The target is an OsmC family protein, with the sequence: MATHTVKTVFNENMSFTSTINGHNVRMDTTPDDGGNDSGPSPKRLMLASLAGCTGIDVVSILNKMKVKFSDFNINIDAALTNEHPKYYNKVKLTYSIKLDAADHAKMEKAVALSQDKYCGVAAMFKAFASLETEIIYLD

The starting nanobody, numbered sequentially along its chain, was: EVQLVESGGGLVQPGRSLTLSCAASGSISNFDFSGWYRQAPGKQRELVAAIIDDIIFYADSVKGRFTISRDNAKNSIYLQMNSLRPEDTALYYCARSVGVTDGFDYWGQGTQVTVSS

In silico complex, binder last:
């Protein structure tokens, strides 16, 4: 049974640093909320984790399929609830990628496999938010 | 730990058929990815066919002629190759992995298929 451990240490003011499998992530808040904007806000890191997790799935699948691609990026738009606790309740992932038209079906299947089976972060998001996806093919 | 052993390659005339087998020995049997690849001399290795989870993919060059299948009881995958052409001449490899996006890909040593008159 695998267990992940993350140690998070208070730095100063409103900032914290987490050590995640040997990598440091600094977190803070904005000056309006009493911080120094010295790192990303904690809640928005959930969106980065979502993009990263599904992005790695897609890259892995495309590489196994020997699909050549470039300019791959993922944008996430997420809406917050109006009442506290404010959490993400509607999330849209937009995958943008440059690849041959012959490979569009493979890309669509890779995204579906990630979203429906392999991405653990997407599975967690679906427990509290609606999740919408879109693929844009670049020229 | 697992070892993949391909068999069924050989020299055949154009238009004939071959069946490749890839048997996995060892304790691992929960593969989420299974694929056949080929590499002709001076060419890059290319995907021929794959099973990702339960979804099957084929390269355009082999659609309608080749069929990948899986027999979980024998911990094996197969490639049925019909209507073989000289362009199918290559060293054929099987690859399998427990996860699609993580873990180690296991590869066989390859089996030669030569299509020539």
């Amino acid at each position: 049974m695998a267990t992940h451990t993350v140690k998070t240490v208070f730095n100063e003011n409103m900032s914290f640093t987490s050590t995640i499998n040997g990598h440091n992530v600094r977190m803070d808040t904005t000056p309006d909320d009493g911080g120094n904007d010295s790192g990303p806000s904690p809640k928005r890191l959930m969106l980065a984790s979502l993009a990263g997790c599904t992005g790695i799935d897609v890259v892995s699948i495309l590489n196994k399929m020997k699909v050549k691609f470039s300019d791959f990026n993922i944008n996430i738009d997420a809406a917050l609830t109006n009442e506290h606790p404010k959490y993400y309740n509607k999330v849209k992932l937009t995958y943008s990628i440059k690849l041959d038209a012959a490979d569009h079906a493979k890309m669509e299947k890779a995204v579906a496999l990630s979203q429906d089976k392999y991405c653990g972060v997407a599975a967690m998001f679906k427990a509290f938010a609606s999740l919408e996806t879109e693929i844009i093919y670049l020229d | 730990e697992v070892q993949l052993v391909e068999s069924g390659g050989g020299l055949v005339q154009p238009g004939r058929s071959l069946t490749l087998s890839c048997a996995a020995s060892g304790s691992i049997s929960n593969f989420d990815f299974s694929g056949w690849y080929r590499q002709a001399p001076g060419k890059q290795r290319e995907l021929v066919a794959a099973i990702i989870d339960d979804i099957i993919f084929y390269a355009d060059s082999v659609k309608g002629r080749f069929t990948i299948s899986r027999d979980n009881a024998k911990n094996s995958i197969y490639l049925q190759m019909n209507s073989l052409r000289p362009e199918d001449t290559a060293l054929y490899y099987c690859a399998r992995s427990v996860g699609v996006t993580d873990g180690f890909d296991y590869w066989g040593q390859g089996t030669q298929v030569t299509v020539s008159s």

All structures and effects on binding described here were computed rather than measured.

Following I55L and F57N in the binder's CDR2, the target was predicted to be bound about as well as by the starting design, which remained the template. L55 left target L113 for M65, K106 and K109, while N57 traded ring packing on M65 and K109 for hydrogen bonds to K106 and the M65 backbone. The pose shifted: binder Y37 and L47 lost their contacts, but binder D32 gained a salt bridge to target K117 and a hydrogen bond to Y118, perhaps in compensation.

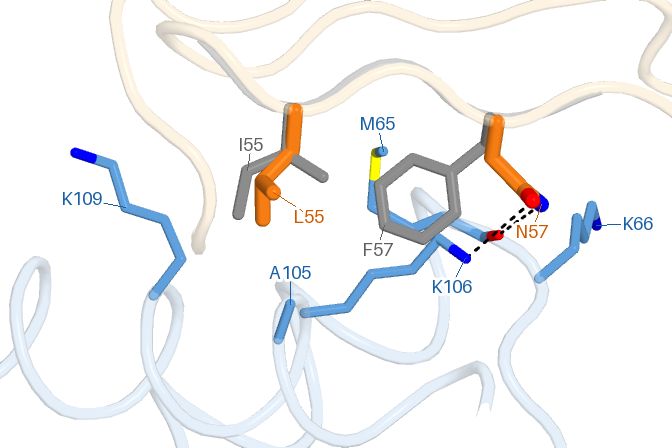
F57N and I55L near target M65, K106 and K109, with the old binder laid onto the new pose (old side chains gray, new ones orange, target residues blue). These views use one predicted model apiece and draw its polar contacts as dashes; only those that persist from model to model count as bonds in the text.

D102E, compared with the template, came out roughly equivalent in modelled binding and was not kept. This CDR3 residue had made no lasting contact, and as glutamate it formed a backbone hydrogen bond to target K64. Meanwhile binder V100 and T101 let go of target S60, so the gain may have been offset.

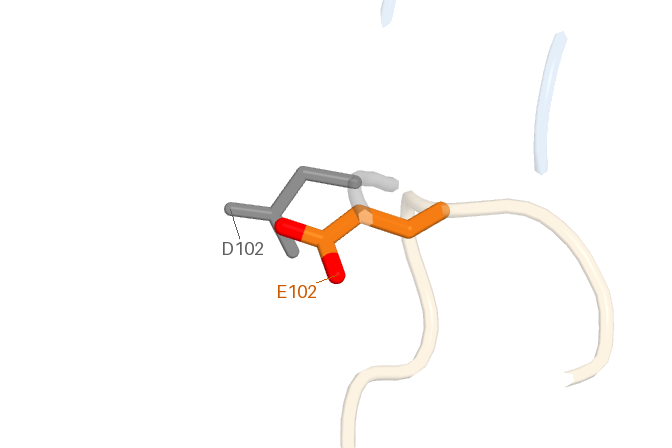
D102E in the binder, with no target residue close enough to be drawn.

V100Y and D105W in the binder's CDR3 were predicted to weaken binding greatly. V100 had rested against target I61 and Y118, its backbone hydrogen-bonded to S60, and D105 had formed a salt bridge with target K64. The variant could not be placed reliably, so crowding by the two large rings was only a possible explanation.

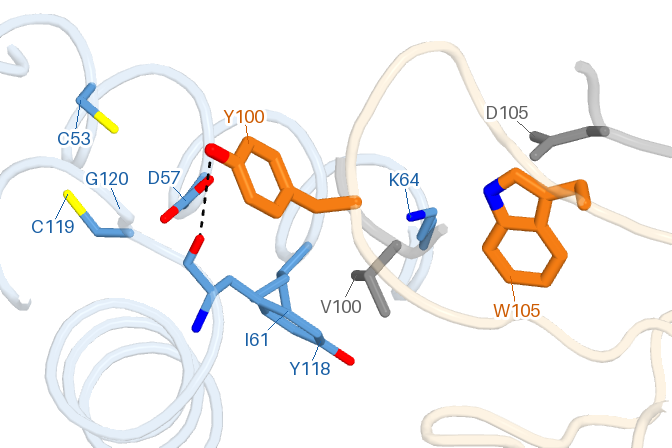
V100Y and D105W, with target D57, I61, K64 and Y118.

With D32F in CDR1, the target was expected to be held about as well as before, and the template stood. The aspartate had only grazed target Y118, whereas the phenylalanine packed against both I61 and Y118. That added hydrophobic contact may have been cancelled by binder T101 losing target D57 and S60.

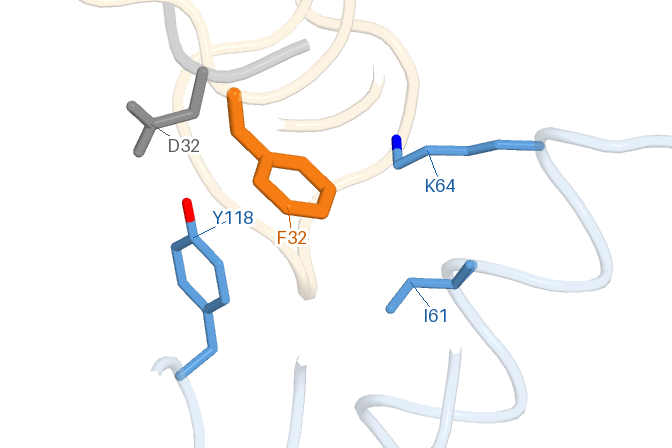
D32F beside target I61, K64 and Y118.

Against the template, F33D with V100Y was far worse in predicted binding. Binder F33 had lain against target K64, and V100 against I61 and Y118. No dependable pose emerged, but the possibility of pairing an aspartate with that lysine evidently did not rescue this variant.

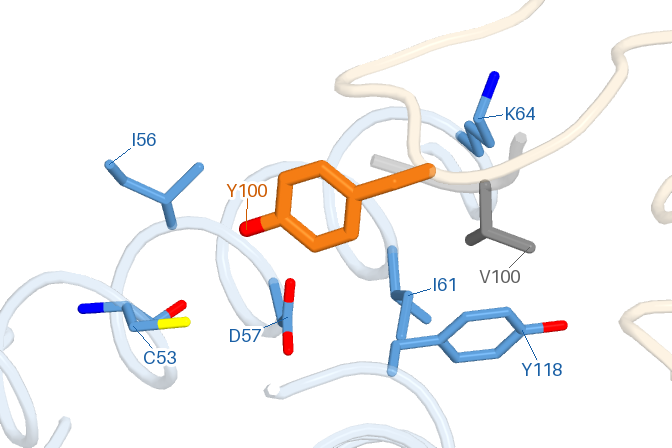
V100Y near target D57, I61, K64 and Y118, with the variant laid onto the earlier design's pose.

D32G and S97L in the binder weakened modelled binding. The original residues had only brushed target Y118 and K64, respectively, and the variant's placement was uncertain, so contacts explained little. Glycine might have loosened CDR1, or leucine crowded the base of CDR3.

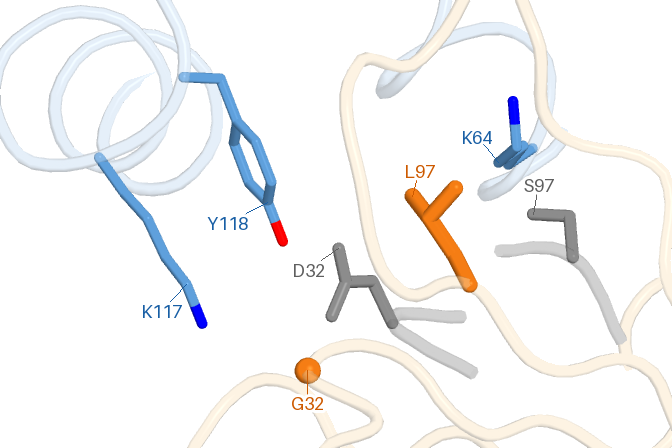
S97L and D32G, with target K64, K117 and Y118.

After F57L and V100T, the target was predicted to be bound less well than by the template. Binder F57 had covered target M65 and K109, and V100 had met I61 and Y118. Both mutations reduced nonpolar surface at existing contacts, a plausible cost, although no trustworthy structure was available and neither was tested alone.

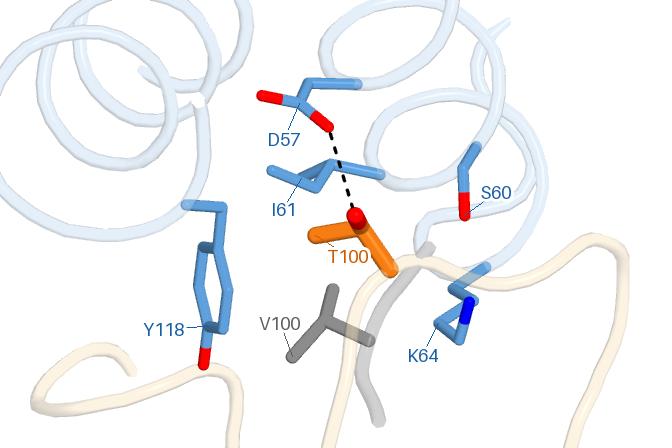
V100T among target D57, S60, I61, K64 and Y118.

F33H alone fell below the template in computed binding. The variant had no well-defined pose, but the smaller, more polar histidine may have been a poor substitute for phenylalanine against target K64, whose side chain is mostly hydrocarbon.

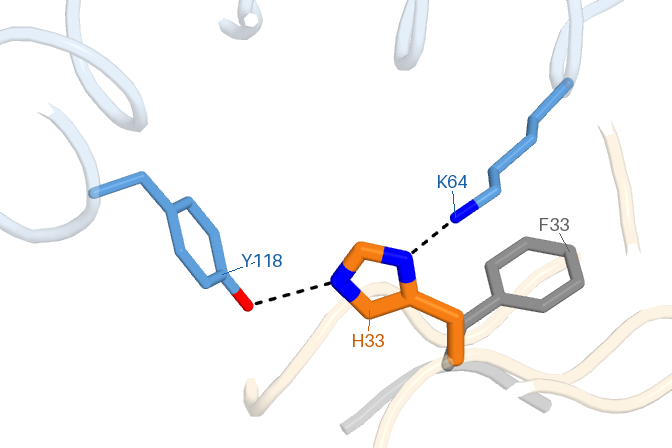
F33H, with target K64 and Y118.

F33Y in the binder was predicted to weaken binding to the target. Tyrosine retained the ring that had met target K64 and added only a hydroxyl, yet the complex could no longer be modelled with confidence. Together with the histidine and aspartate variants, this suggested that position 33 tolerated polar groups poorly.

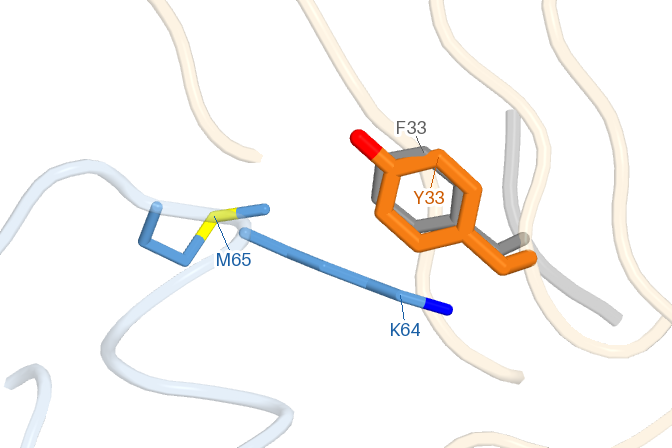
F33Y, with target K64 and M65.

Following A50L and D105W, predicted binding stayed about level with the template, and neither mutation was retained. Binder A50 had scarcely reached target M65, while leucine packed against both K64 and M65. W105 replaced the salt bridge to target K64 with packing on the same lysine. The extra nonpolar contact may have made up for the lost charge pair.

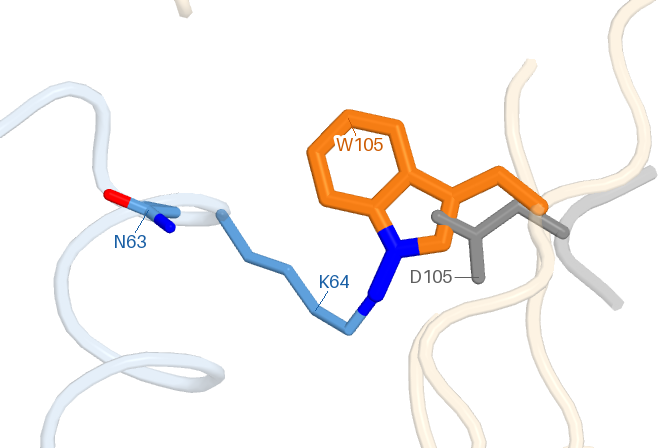
D105W beside target N63 and K64.

V100Y by itself, set against the template, came out worse in modelled binding. No reliable pose showed what replaced the valine's contacts with target S60, I61 and Y118, but tyrosine was probably too bulky there. Both earlier pairs containing it had fared worse still, suggesting that F33D and D105W each added a cost in that setting.

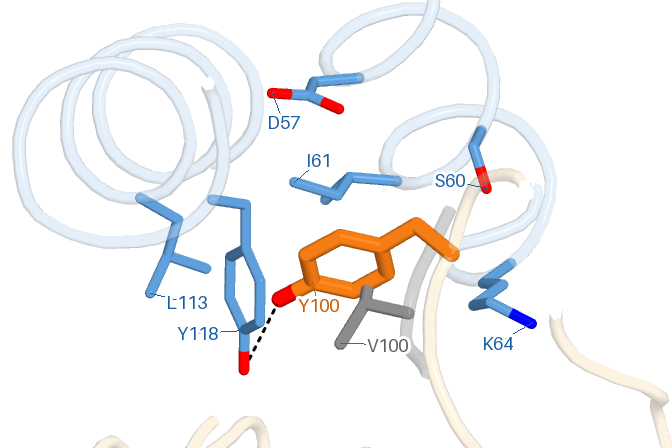
V100Y among target D57, S60, I61 and Y118.

D32Y in the binder left predicted binding essentially as it was, and the template was unchanged. The ring turned a marginal contact with target Y118 into packing on K64 and Y118, while CDR2 contacts rearranged and binder T101 lost target S60. As with phenylalanine, more contact at position 32 brought no clear benefit.

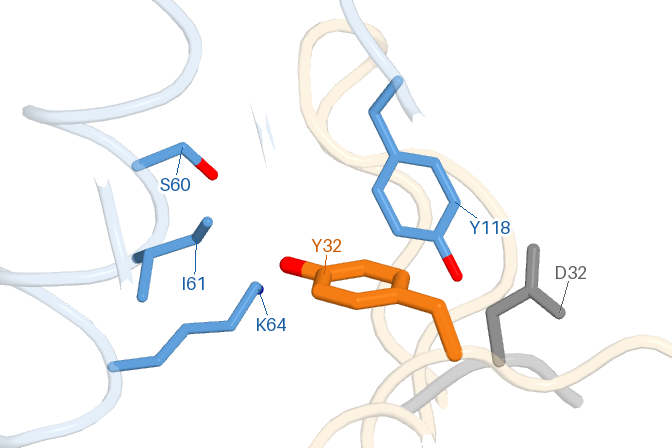
D32Y, with target S60, I61, K64 and Y118.

Following D53Y and V100N, the target was predicted to be bound far better, and this variant became the template. Binder Y53 gave up the salt bridge to target K117 and packed against both K117 and Y118. N100 no longer lay on target I61, but kept Y118 and hydrogen-bonded to D57 and S60. Binder D32 and I52 also gained packing on target Y118, and binder A50 on target M65, while T101 lost its packing on D57 and S60. A compact amide plausibly suited the target's polar pair, and an aromatic ring the surface around Y118, but the mutations arrived together and neither could be given the credit alone.

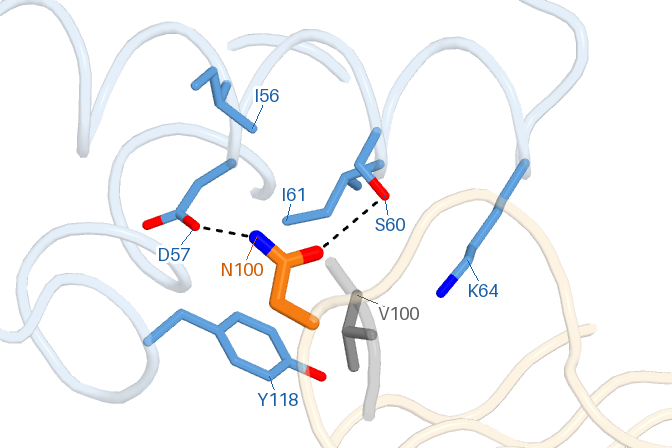
V100N among target D57, S60, I61 and Y118.

F57N, compared with this new template, was far worse in computed binding. The phenylalanine had by now spanned target M65, K106, K109 and L113, a patch that asparagine was unlikely to cover, and no convincing pose was found. The same mutation had been tolerated earlier, but alongside I55L and in a shifted pose, so its cost apparently depended on context.

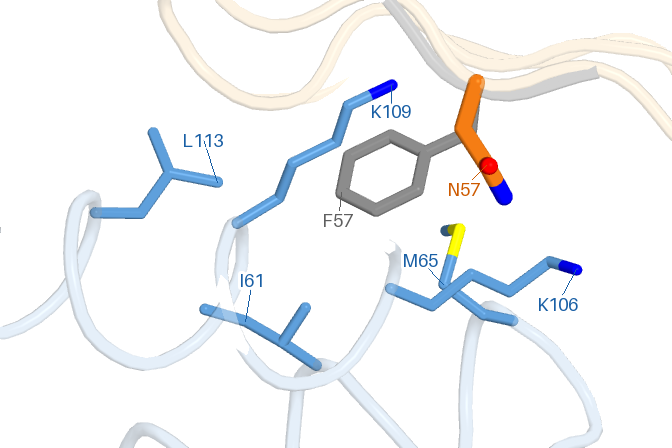
F57N near target M65, K106, K109 and L113, with the variant laid onto the earlier design's pose.

I55L and N100V in the binder were predicted to weaken binding sharply. I55 had packed against target K109 and L113, and valine could not reproduce the side-chain hydrogen bonding of N100 at target D57 and S60. That fitted an important role for the asparagine, though the pose was unresolved and I55L may have contributed.

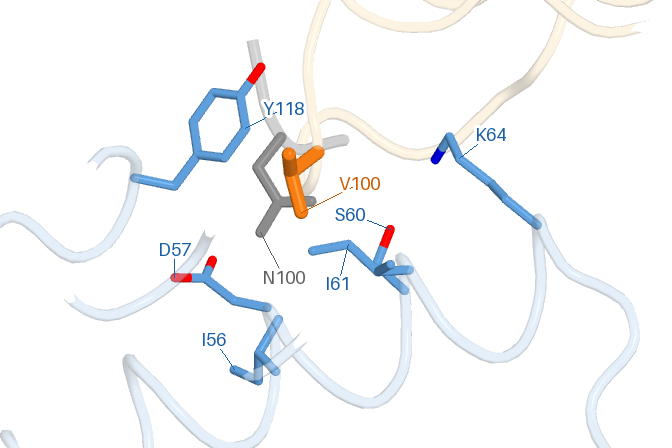
N100V among target D57, S60, I61 and Y118.

With I56T in CDR2, the target was expected to be bound better than by the template, and the mutation was carried forward. Both isoleucine and threonine made the same backbone hydrogen bond to target K109, so the contacts did not explain the gain.

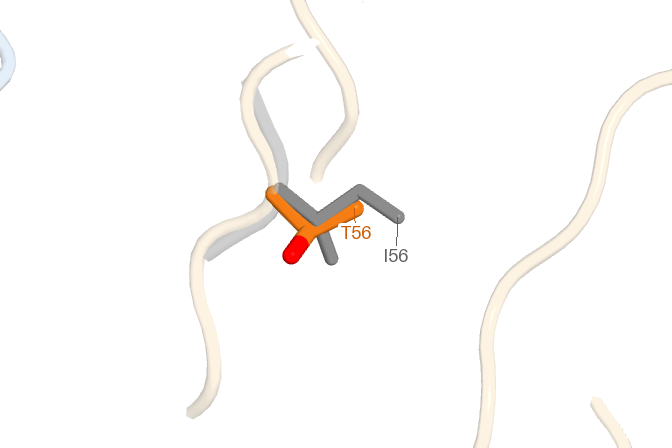
I56T in the binder, with no target residue near enough to show.

Y58W, relative to the template now carrying T56, came out worse in predicted binding. Either ring made only glancing contact with target K106, leaving no evident reason for the loss at the interface.

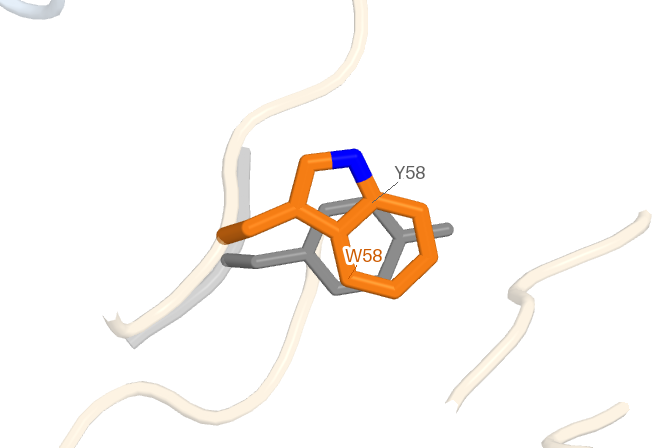
Y58W in the binder, with no target residue within drawing range.

A50I and F104T in the binder greatly weakened modelled binding. Alanine had packed against target M65, yet the larger isoleucine only skimmed K64 and M65, and T104 lost the phenylalanine's faint contact with K64. Binder D32, F33 and I55 also lost packing on target Y118, M65 and K109, respectively. Since leucine had been tolerated at position 50, size alone seemed an unlikely cause; isoleucine's branching near the backbone, or removal of the F104 ring, may have disturbed the loops.

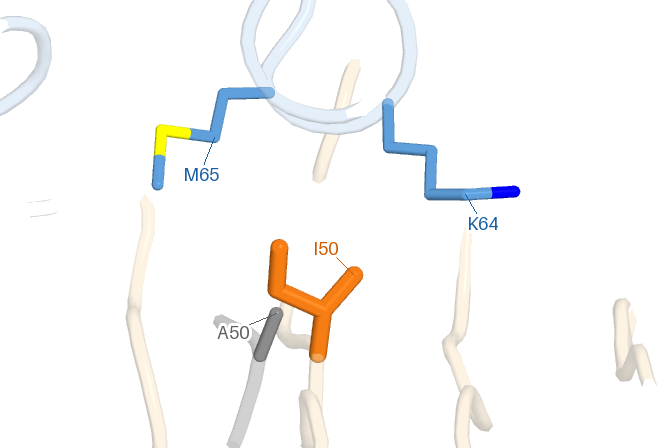
A50I beside target K64 and M65.

The best design overall carried D53Y, I56T and V100N, and was predicted to bind far better than the starting nanobody, with moderate confidence in its modelled interface. Its sequence was: EVQLVESGGGLVQPGRSLTLSCAASGSISNFDFSGWYRQAPGKQRELVAAIIYDITFYADSVKGRFTISRDNAKNSIYLQMNSLRPEDTALYYCARSVGNTDGFDYWGQGTQVTVSS

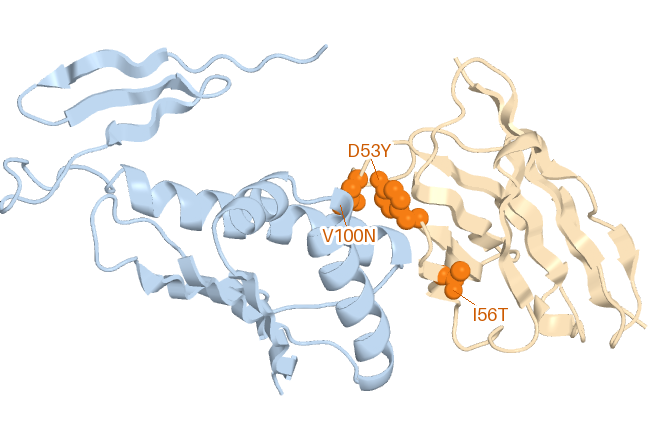
The whole final complex, with the target pale blue, the binder pale orange and the side chains that differ from the start as orange spheres.

For this mostly helical site, the predictions favored broad nonpolar packing with a few well-placed hydrogen bonds. In CDR2, that meant an aromatic F57 across target M65, K106, K109 and L113, aliphatic I52 and I55 around target L113, and a Y53 ring against target K117 and Y118. Threonine was preferred to isoleucine at 56, where the backbone bonded to target K109. Binder F33, Y37, L47 and a small A50 covered the target's K64 to K66 stretch. In CDR3, the favored arrangement was polar, with a compact N100, introduced alongside Y53, bonding to target D57 and S60, and the T101 backbone to S60 and K64.

The predictions gave no clear reward for aromatic rings at binder position 32, where aspartate ultimately hydrogen-bonded to target Y118, and neither starting salt bridge appeared indispensable. They argued against tyrosine at 100, more polar replacements for F33, tryptophan at 58, the pairing of A50I with F104T, and giving up the F57 ring once it covered its full patch.